Varying a nanobody against a phosphotransferase IIA component

The starting design was a nanobody that lay across a mostly helical face of its target, the oligo-beta-mannoside-specific phosphotransferase enzyme IIA component from Bacillota. All structures and binding effects described here were inferred by computation, and none was observed in an experiment.

Target sequence: MEGMELLNFQIISNVGDAKSFLFEALKAAREEKFKEAEKFIENADESLLKAHEIHIKLLNQETQGKPIDISLLLMHAEDQMMSTELLRDITNEMLLVHKKYSNKI

Starting nanobody: EVQLVESGGGVVQPGGSLRLSCAASGFTSSDYPMAWYRQAAGIERELIASILADQVLLYVDSVKGRFTISRDNSENTMYLQMNSLRAEDTGLYYCARIGGLRAGLGYWGQGTLVTVSS

Structure prediction before any mutation:
Amino acid sequence: MEGMELLNFQIISNVGDAKSFLFEALKAAREEKFKEAEKFIENADESLLKAHEIHIKLLNQETQGKPIDISLLLMHAEDQMMSTELLRDITNEMLLVHKKYSNKI
Amino acid sequence: EVQLVESGGGVVQPGGSLRLSCAASGFTSSDYPMAWYRQAAGIERELIASILADQVLLYVDSVKGRFTISRDNSENTMYLQMNSLRAEDTGLYYCARIGGLRAGLGYWGQGTLVTVSS
Repeated sequence: MEGMELLNFQIISNVGDAKSFLFEALKAAREEKFKEAEKFIENADESLLKAHEIHIKLLNQETQGKPIDISLLLMHAEDQMMSTELLRDITNEMLLVHKKYSNKI
Repeated sequence: EVQLVESGGGVVQPGGSLRLSCAASGFTSSDYPMAWYRQAAGIERELIASILADQVLLYVDSVKGRFTISRDNSENTMYLQMNSLRAEDTGLYYCARIGGLRAGLGYWGQGTLVTVSS
């Protein structure tokens, strides 16, 4: 399915952008630049939204009676999505940890 | 631990309305793509609606204009408002945190039964 490869590539690209923003957010949080960290998380969220919008199109194809061809590329795209969702969750927790320690002075 | 608990199912006449709730715990549901699926007897679960944060990602054609997915972040709860119900809407309704590969390999609730009959 020609369109499937493009959609999977677009997922991987958007997830890569989100992952990069999340690492920038962690760096900013470590440096106590909390507004900057929050902005990086917002940018990561925009990239993740694009990835999920593309992914739901794939899931909807199955609902419309068009079978999804499960490939190594699709599995890789979803693996990257799940790992980046976890990274986002950890990034938010680390932001809270850094804010807590910043406030004890 | 991640848990999803559906409620609000029941018996309703054609043309009626129901509101389903999905209470999430162990994670912040607005941070993840969430969905409603339904399963009629003898059929695979089908995706019907999905939301991420405050953005609706999808309604399938069979429910567009009749169903509304929404959330209440203060309660960590997702809703499905179902209006103009039809007999073909009968089934077990699941909320899910979408994980991946077909049927959202992630976390699922136990399901809540909706029966539309005269």

Residues are numbered sequentially along each chain, without an antibody numbering scheme. The binder's CDR2 and framework Leu47 rested on a target helix from Leu49 to Asn60. In CDR1, Pro33 met target His52, and Asp31 formed a salt bridge with target Arg88. CDR3 reached target Leu59, Leu74 and Glu78. Each variant was built on and compared with the template, the best design up to that point. All mutations were in the binder.

The first variant was Ser50→Phe/Gly99→Leu. Ser50 in CDR2 had rested on target Ile56, and Gly99 in CDR3 had grazed target Met82. The modelled interface deteriorated sharply. No reliable binding pose emerged, perhaps because one or both sites lacked room for a large side chain.

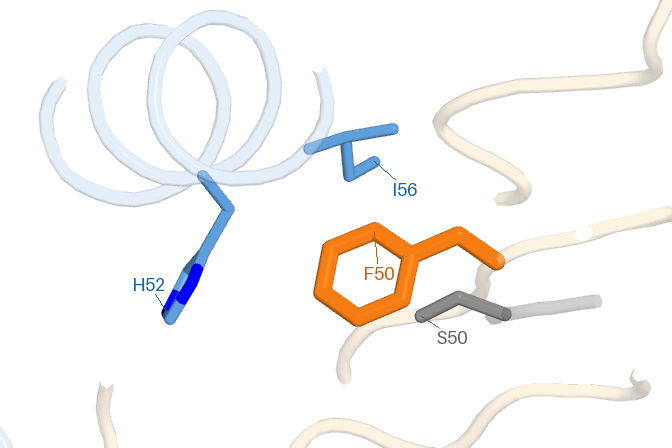
Ser50→Phe beside target His52 and Ile56, with the old side chain gray, the new one orange and target residues blue. Throughout, dashed lines are the polar contacts of just the one model drawn; some don't hold up in repeat predictions, and the text doesn't count them.

Tyr32→Val/Ile98→Val shortened a CDR1 residue that had brushed target Glu85 and Asp89 and a CDR3 residue that had leaned on target Leu59. The pair was computed to be strongly unfavorable. The nanobody could not be placed with confidence, so reduced coverage of target Leu59 was only a possible cause.

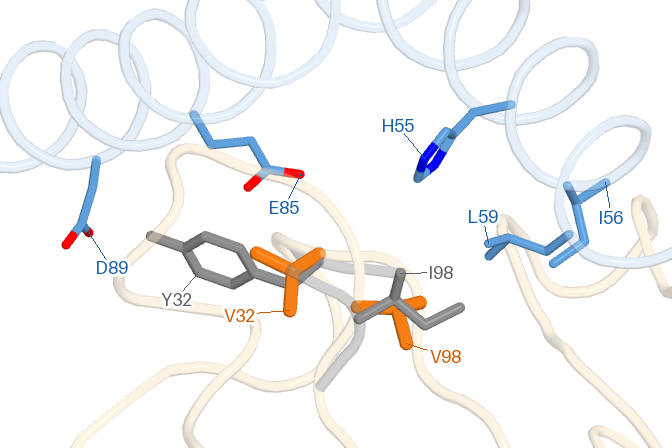
Ile98→Val and Tyr32→Val laid onto the template's pose, near target Leu59, Glu85 and Asp89.

Asp31→Tyr/Leu57→Met/Leu101→Ile altered all three loops. Asp31 had paired with target Arg88, Leu57 had covered target Glu53 and Ile56, and Leu101 had touched target Leu74 while its backbone hydrogen-bonded to target Glu78. The computed effect was very unfavorable, with no dependable pose. Removing the charge or reshaping either leucine could have been responsible.

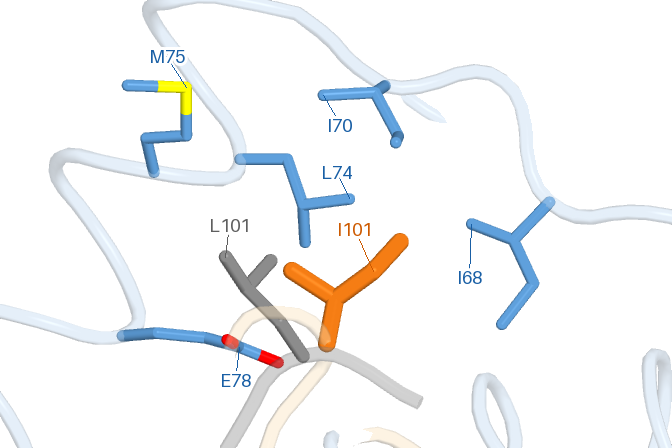
Leu101→Ile among target Ile68, Ile70, Leu74, Met75 and Glu78.

In Gly100→Ser/Arg102→Tyr, the glycine had only skimmed target His55 and Glu78, and the arginine had no lasting partner. The modelled interface was rated about the same, and the template was kept. Ser100 hydrogen-bonded to target Glu78, Tyr102 lay against target Ile70, Met75 and Glu78, and binder Leu57 reached target His52. The contacts did not explain why these additions brought no benefit.

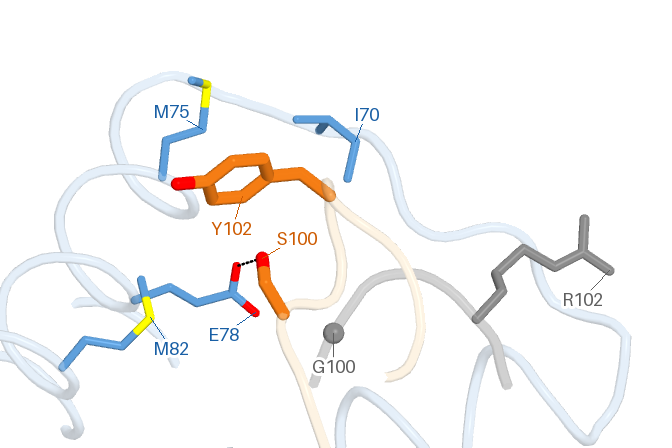
Arg102→Tyr and Gly100→Ser near target Ile70, Met75 and Glu78, with the template laid onto the new pose.

Pro33→Thr/Ile98→Leu replaced the residues that had sat on target His52 and Leu59, respectively. A large deterioration of the modelled interface followed, leaving no trustworthy pose. Proline restricts the backbone, so its removal may have loosened CDR1, although the two mutations were not separated.

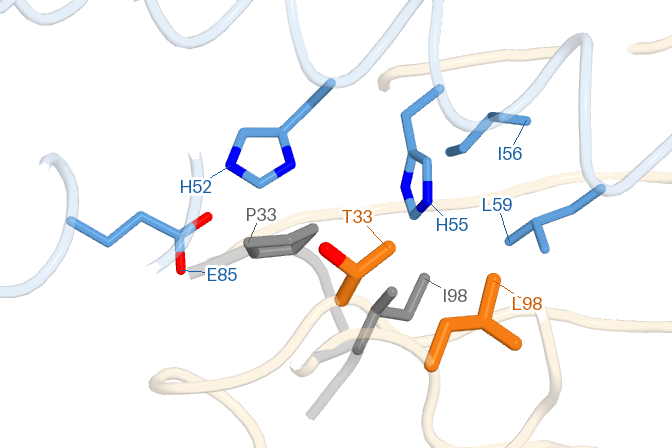
Ile98→Leu and Pro33→Thr with target His52, His55, Ile56 and Leu59.

Next came Tyr32→Lys/Arg102→Leu. The tyrosine had made only glancing contact with target Glu85 and Asp89, and the arginine had held nothing steadily. This combination was computed to be favorable and became the template. Lys32 formed a salt bridge with target Asp89, while Leu102 had no steady partner. A flexible, positive side chain suited this acidic patch and was the likelier source of the gain.

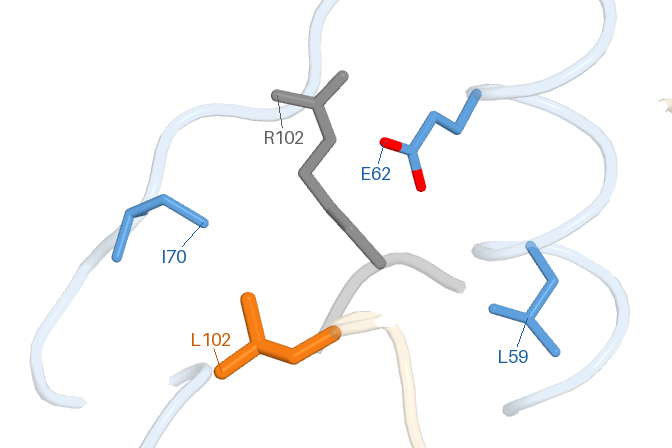
Arg102→Leu near target Leu59, Glu62 and Ile70.

Gly100→Gln/Leu101→Asn put two amides into CDR3. In the new template, Gly100 had lightly touched target His55, Leu59, Glu78 and Met82, and Leu101 had nestled against target Leu58, Leu59, Leu74 and Glu78. The modelled interface deteriorated greatly. No credible pose remained, plausibly because asparagine was a poor match for a cluster of leucines.

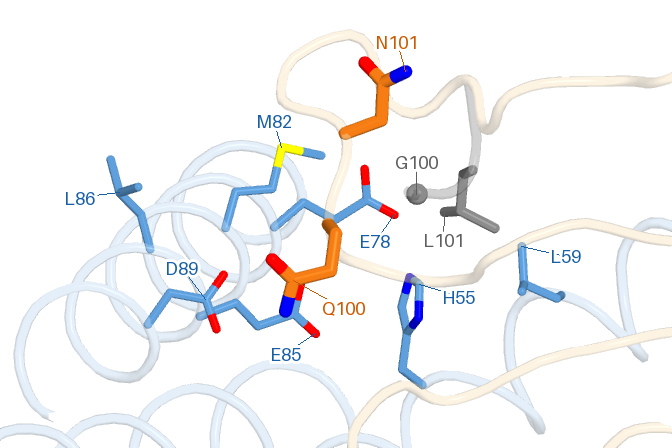
Leu101→Asn and Gly100→Gln laid onto the template's pose, near target His55, Leu59, Glu78 and Met82.

Pro33→His/Leu57→Tyr introduced aromatic rings where the proline had met target His52 and the leucine had spanned target His52, Glu53 and Ile56. The result was computed to be highly unfavorable. The pose was uncertain, but two larger residues may have crowded the same stretch of helix.

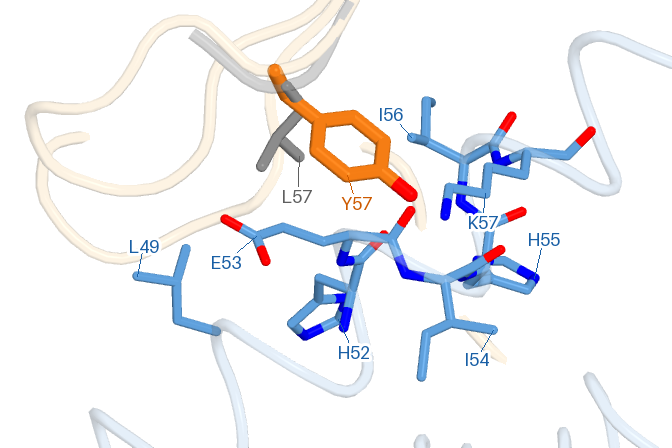
Leu57→Tyr laid onto the template's pose, beside target His52, Glu53 and Ile56.

Gln55→Ile/Ile98→Leu/Gly100→Met changed the contacts with target Leu49 and Leu59, along with the glycine that had hovered near target Glu78 and Met82. The modelled interface improved, and all three mutations were carried forward. Ile55 and Leu98 kept their predecessors' partners, while Met100 settled against target Glu78, Met81 and Met82. Binder Leu101 traded its packing against target Leu74 and Glu78 for Glu62, and binder Leu102 now reached target Ile70 and Leu74. The flexible, nonpolar methionine probably filled space that glycine had left empty. Leu98 was tolerated here, which cast suspicion on Thr33 in their earlier pairing.

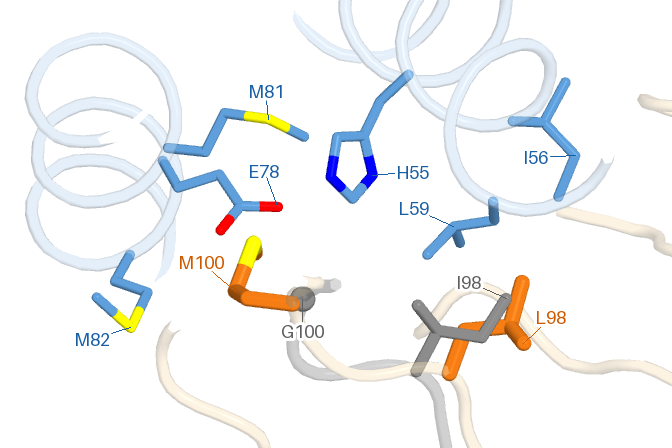
Gly100→Met and Ile98→Leu with target Leu59, Glu78, Met81 and Met82.

In Pro33→Glu/Gly99→Ala, the proline had rested on target His52 and the glycine had brushed target His55 and Leu59. This variant was computed to be very unfavorable and had no reliable pose. Both original residues have unusual backbone preferences, so the loops may have lost their shape.

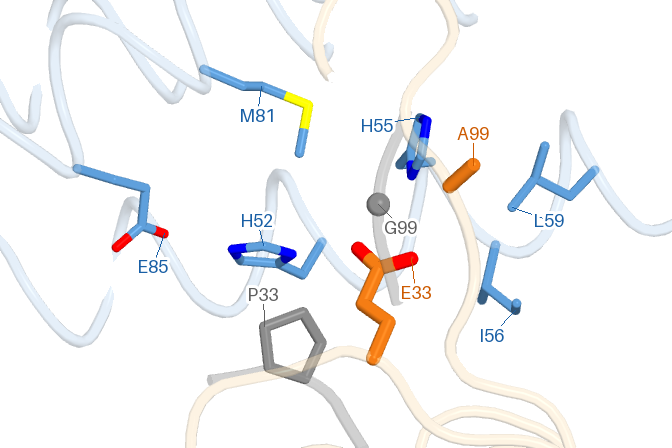
Pro33→Glu and Gly99→Ala near target His52, His55 and Leu59.

Asp31→Leu/Leu58→Lys/Leu101→Tyr followed. Asp31 had bridged to target Arg88, binder Leu58 had covered target Ile56 and Asn60, and Leu101 had contacted target Leu58, Leu59 and Glu62. The modelled interface deteriorated severely. Tyr101 hydrogen-bonded to target Glu62 and reached target Ile68 and Ile70, but Leu31 could only lean on the arginine, and Lys58 found no steady partner. The bridge from binder Lys32 to target Asp89 also broke, and binder Leu47 left target Leu59 and Thr63. The lost charge pairs and packing probably outweighed anything tyrosine added.

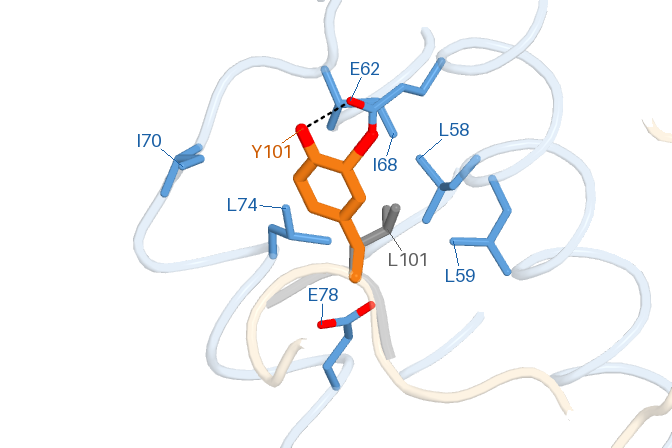
Leu101→Tyr among target Leu59, Glu62, Ile68 and Ile70.

Ile55→Gln/Gly106→Trp restored glutamine where isoleucine had touched target Leu49 and enlarged a CDR3 residue that had made no steady contact. The change was computed to be favorable, and this variant became the template. Gln55 still met target Leu49, and Trp106 lay against target Leu59, which binder Leu47 no longer touched. Binder Asp31 and Leu57 gained packing against target Arg88 and His52, respectively. A broad ring covering a nonpolar side chain seemed the likeliest explanation, though tryptophan was not tested alone.

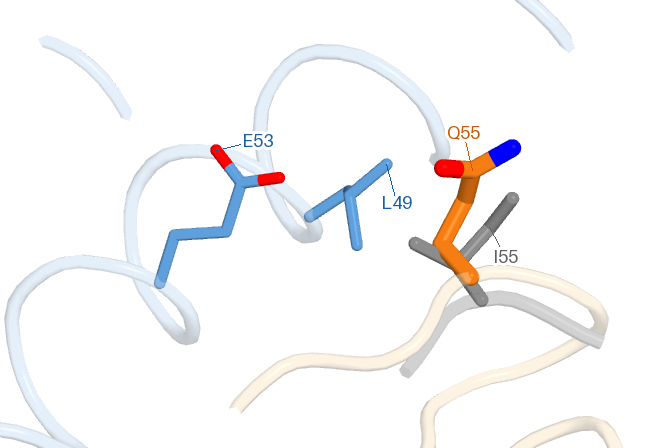
Ile55→Gln beside target Leu49 and Glu53.

Pro33→Ser/Leu101→Lys replaced the proline on target His52 and the leucine now lodged among target Leu58, Leu59, Glu62 and Ile68. The modelled interface deteriorated steeply, and no convincing pose was found. Serine may have relaxed CDR1, and lysine brought a charge into largely nonpolar surroundings, despite the nearby glutamate.

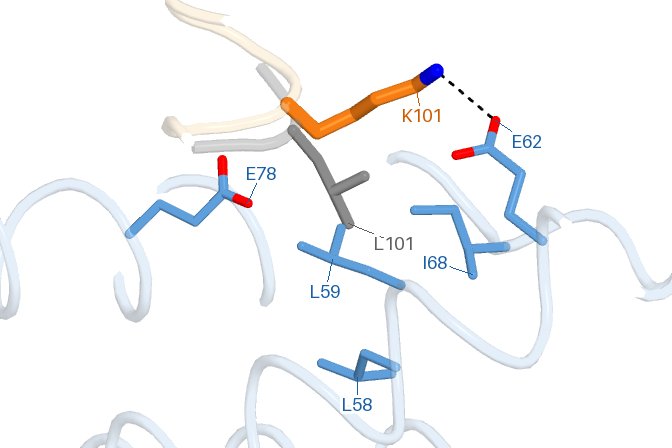
Leu101→Lys with target Leu58, Leu59, Glu62 and Ile68.

Pro33→Glu/Leu52→Phe changed two residues that had shared target His52, the leucine also touching target Leu49. Together they were computed to be strongly unfavorable. Glu33 hydrogen-bonded to target His52 and His55, and Phe52 kept the leucine's partners. However, binder Lys32 lost its bridge to target Asp89, and binder Asp31 lost its packing against target Arg88. The new hydrogen bonds apparently came at the expense of neighboring CDR1 contacts.

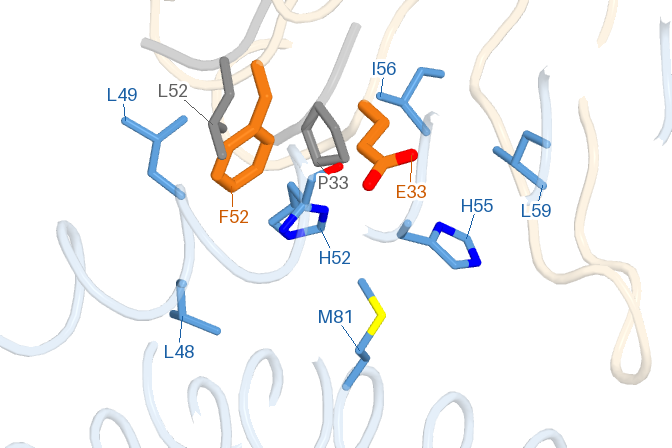
Pro33→Glu and Leu52→Phe near target Leu49, His52 and His55.

Lys32→Tyr/Met100→Leu/Leu101→Phe exchanged the partner of target Asp89, the methionine on target Glu78, Met81 and Met82, and the leucine beside target Leu59 and Ile68. The computed outcome was very unfavorable, with no secure placement of the nanobody. Tyrosine could not supply the salt bridge, and branched leucine may have fitted less well than methionine.

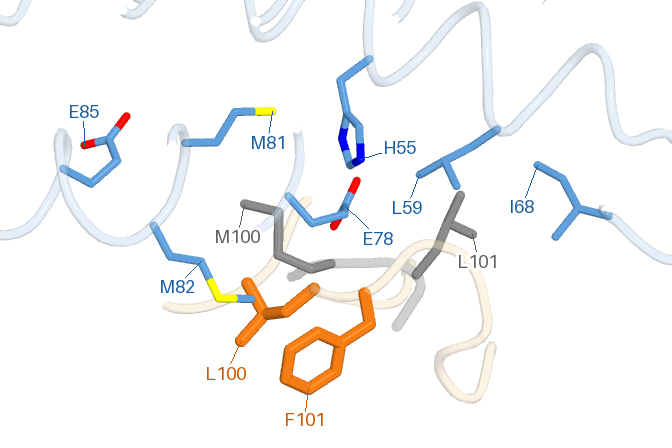
Leu101→Phe and Met100→Leu with target Leu59, Ile68, Glu78, Met81 and Met82.

In Ser30→Arg/Leu52→Ile/Leu101→Phe, the CDR1 serine had no steady partner, binder Leu52 had covered target Leu49 and His52, and Leu101 had met target Leu58, Leu59, Glu62 and Ile68. The modelled interface deteriorated. Arg30 stayed unengaged, Ile52 lost target Leu49, and binder Asp31 lost its packing against target Arg88. Phe101 added target Leu74 and Glu78, so either the losses elsewhere dominated or the ring touched more without fitting better.

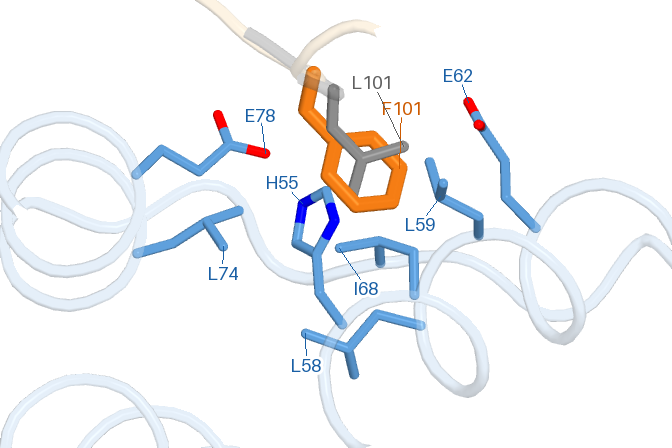
Leu101→Phe among target Leu58, Leu59, Glu62, Ile68, Leu74 and Glu78.

Pro33→Arg/Leu101→Phe placed the same ring in the leucine's site by target Leu59 and Ile68, this time also replacing the proline on target His52. It was computed to be highly unfavorable. The nanobody shifted, with Arg33 hydrogen-bonding to target His52 and His55 and Phe101 missing target Leu58. Despite new contacts elsewhere, binder Lys32 parted from target Asp89 and binder Ser50 from target Ile56. The long arginine may have pushed the binder out of register.

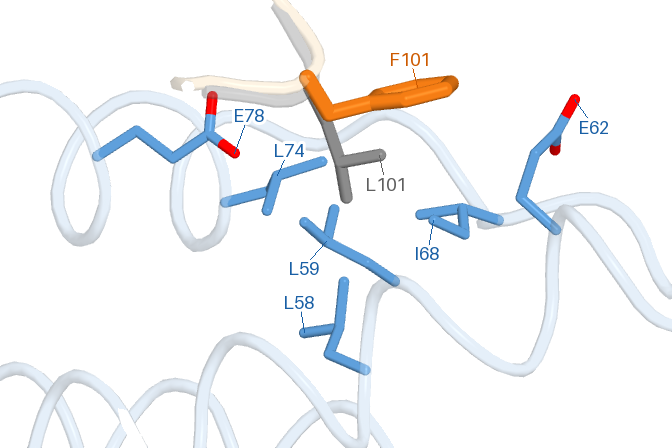
Leu101→Phe near target Leu58, Leu59, Glu62 and Ile68.

Asp31→Gln/Leu57→Val/Gly99→Val altered the partner of target Arg88, the leucine across target His52, Glu53 and Ile56, and the glycine grazing target His55 and Leu59. The modelled interface deteriorated greatly, and the pose moved. Gln31 touched target Glu85 and Arg88 without a charge pair, Val57 reached only target Glu53, and Val99 held nothing steadily. Binder Lys32 also lost its salt bridge. Poorer charge matching and thinner coverage of the helix probably both contributed.

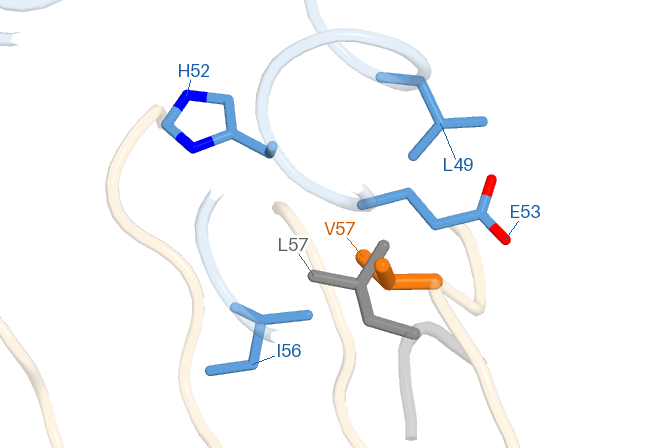
Leu57→Val beside target Leu49, His52, Glu53 and Ile56.

Gln55→Arg/Leu58→Tyr changed CDR2, where the glutamine had touched target Leu49 and the leucine target Ile56 and Asn60. The pair was computed to be unfavorable. Both new residues kept those contacts, while Arg55 added a salt bridge to target Glu46 and Tyr58 a hydrogen bond to target Asn60. Among other rearrangements, binder Leu47 lost target Ile56 and Asn60, and binder Asp31 lost its packing against target Arg88. Polar bonds must compete with water, and these may not have repaid the lost packing.

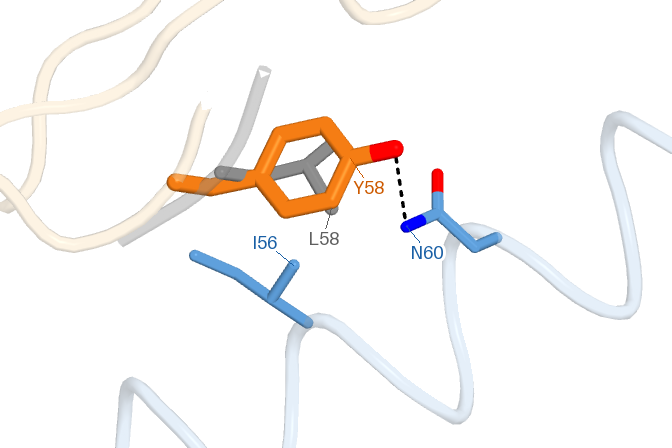
Leu58→Tyr with target Ile56 and Asn60.

The best design overall was the template made by Ile55→Gln/Gly106→Trp, which differed from the start by Tyr32→Lys/Ile98→Leu/Gly100→Met/Arg102→Leu/Gly106→Trp. It was computed to be far more favorable than the starting nanobody, although its interface was predicted with only moderate confidence.

Final nanobody: EVQLVESGGGVVQPGGSLRLSCAASGFTSSDKPMAWYRQAAGIERELIASILADQVLLYVDSVKGRFTISRDNSENTMYLQMNSLRAEDTGLYYCARLGMLLAGLWYWGQGTLVTVSS

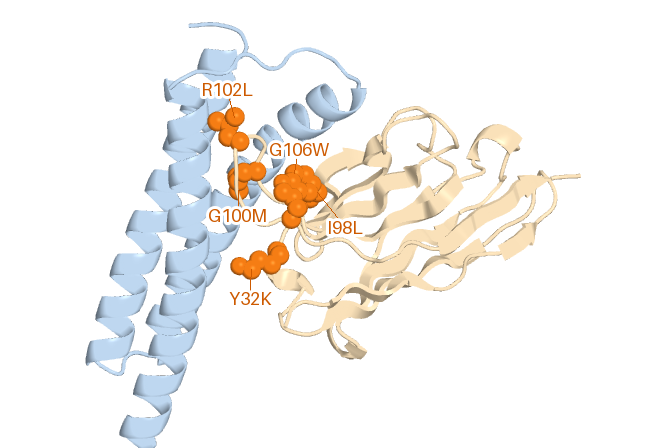
The whole final complex, with the target pale blue, the binder pale orange and the side chains that differ from the start as orange spheres.

Against this target, the predictions favored complementary charges in CDR1, with binder Asp31 facing target Arg88 and binder Lys32 facing target Asp89. Along the target helix from Leu49 to Asn60, they favored leucines at binder positions 47, 52, 57 and 58, with a small serine at 50. In CDR3 they favored nonpolar side chains: Leu98 and Trp106 on target Leu59, Met100 on target Met81 and Met82, Leu101 by target Leu58, Leu59 and Ile68, and Leu102 on target Ile70, Leu74 and Met75. The backbones of binder residues 101 and 102 also hydrogen-bonded to target Glu78.

The predictions disfavored every variant that replaced binder Asp31, Pro33, Ser50, Gly99 or the leucines at 52, 57, 58 and 101, although mutations always came in groups and individual blame remained uncertain. They argued against gaining bulk or hydrogen bonds at the cost of the CDR1 salt bridges or the existing packing, and for adding contacts from positions that had scarcely touched the target, such as 32, 100 and 106.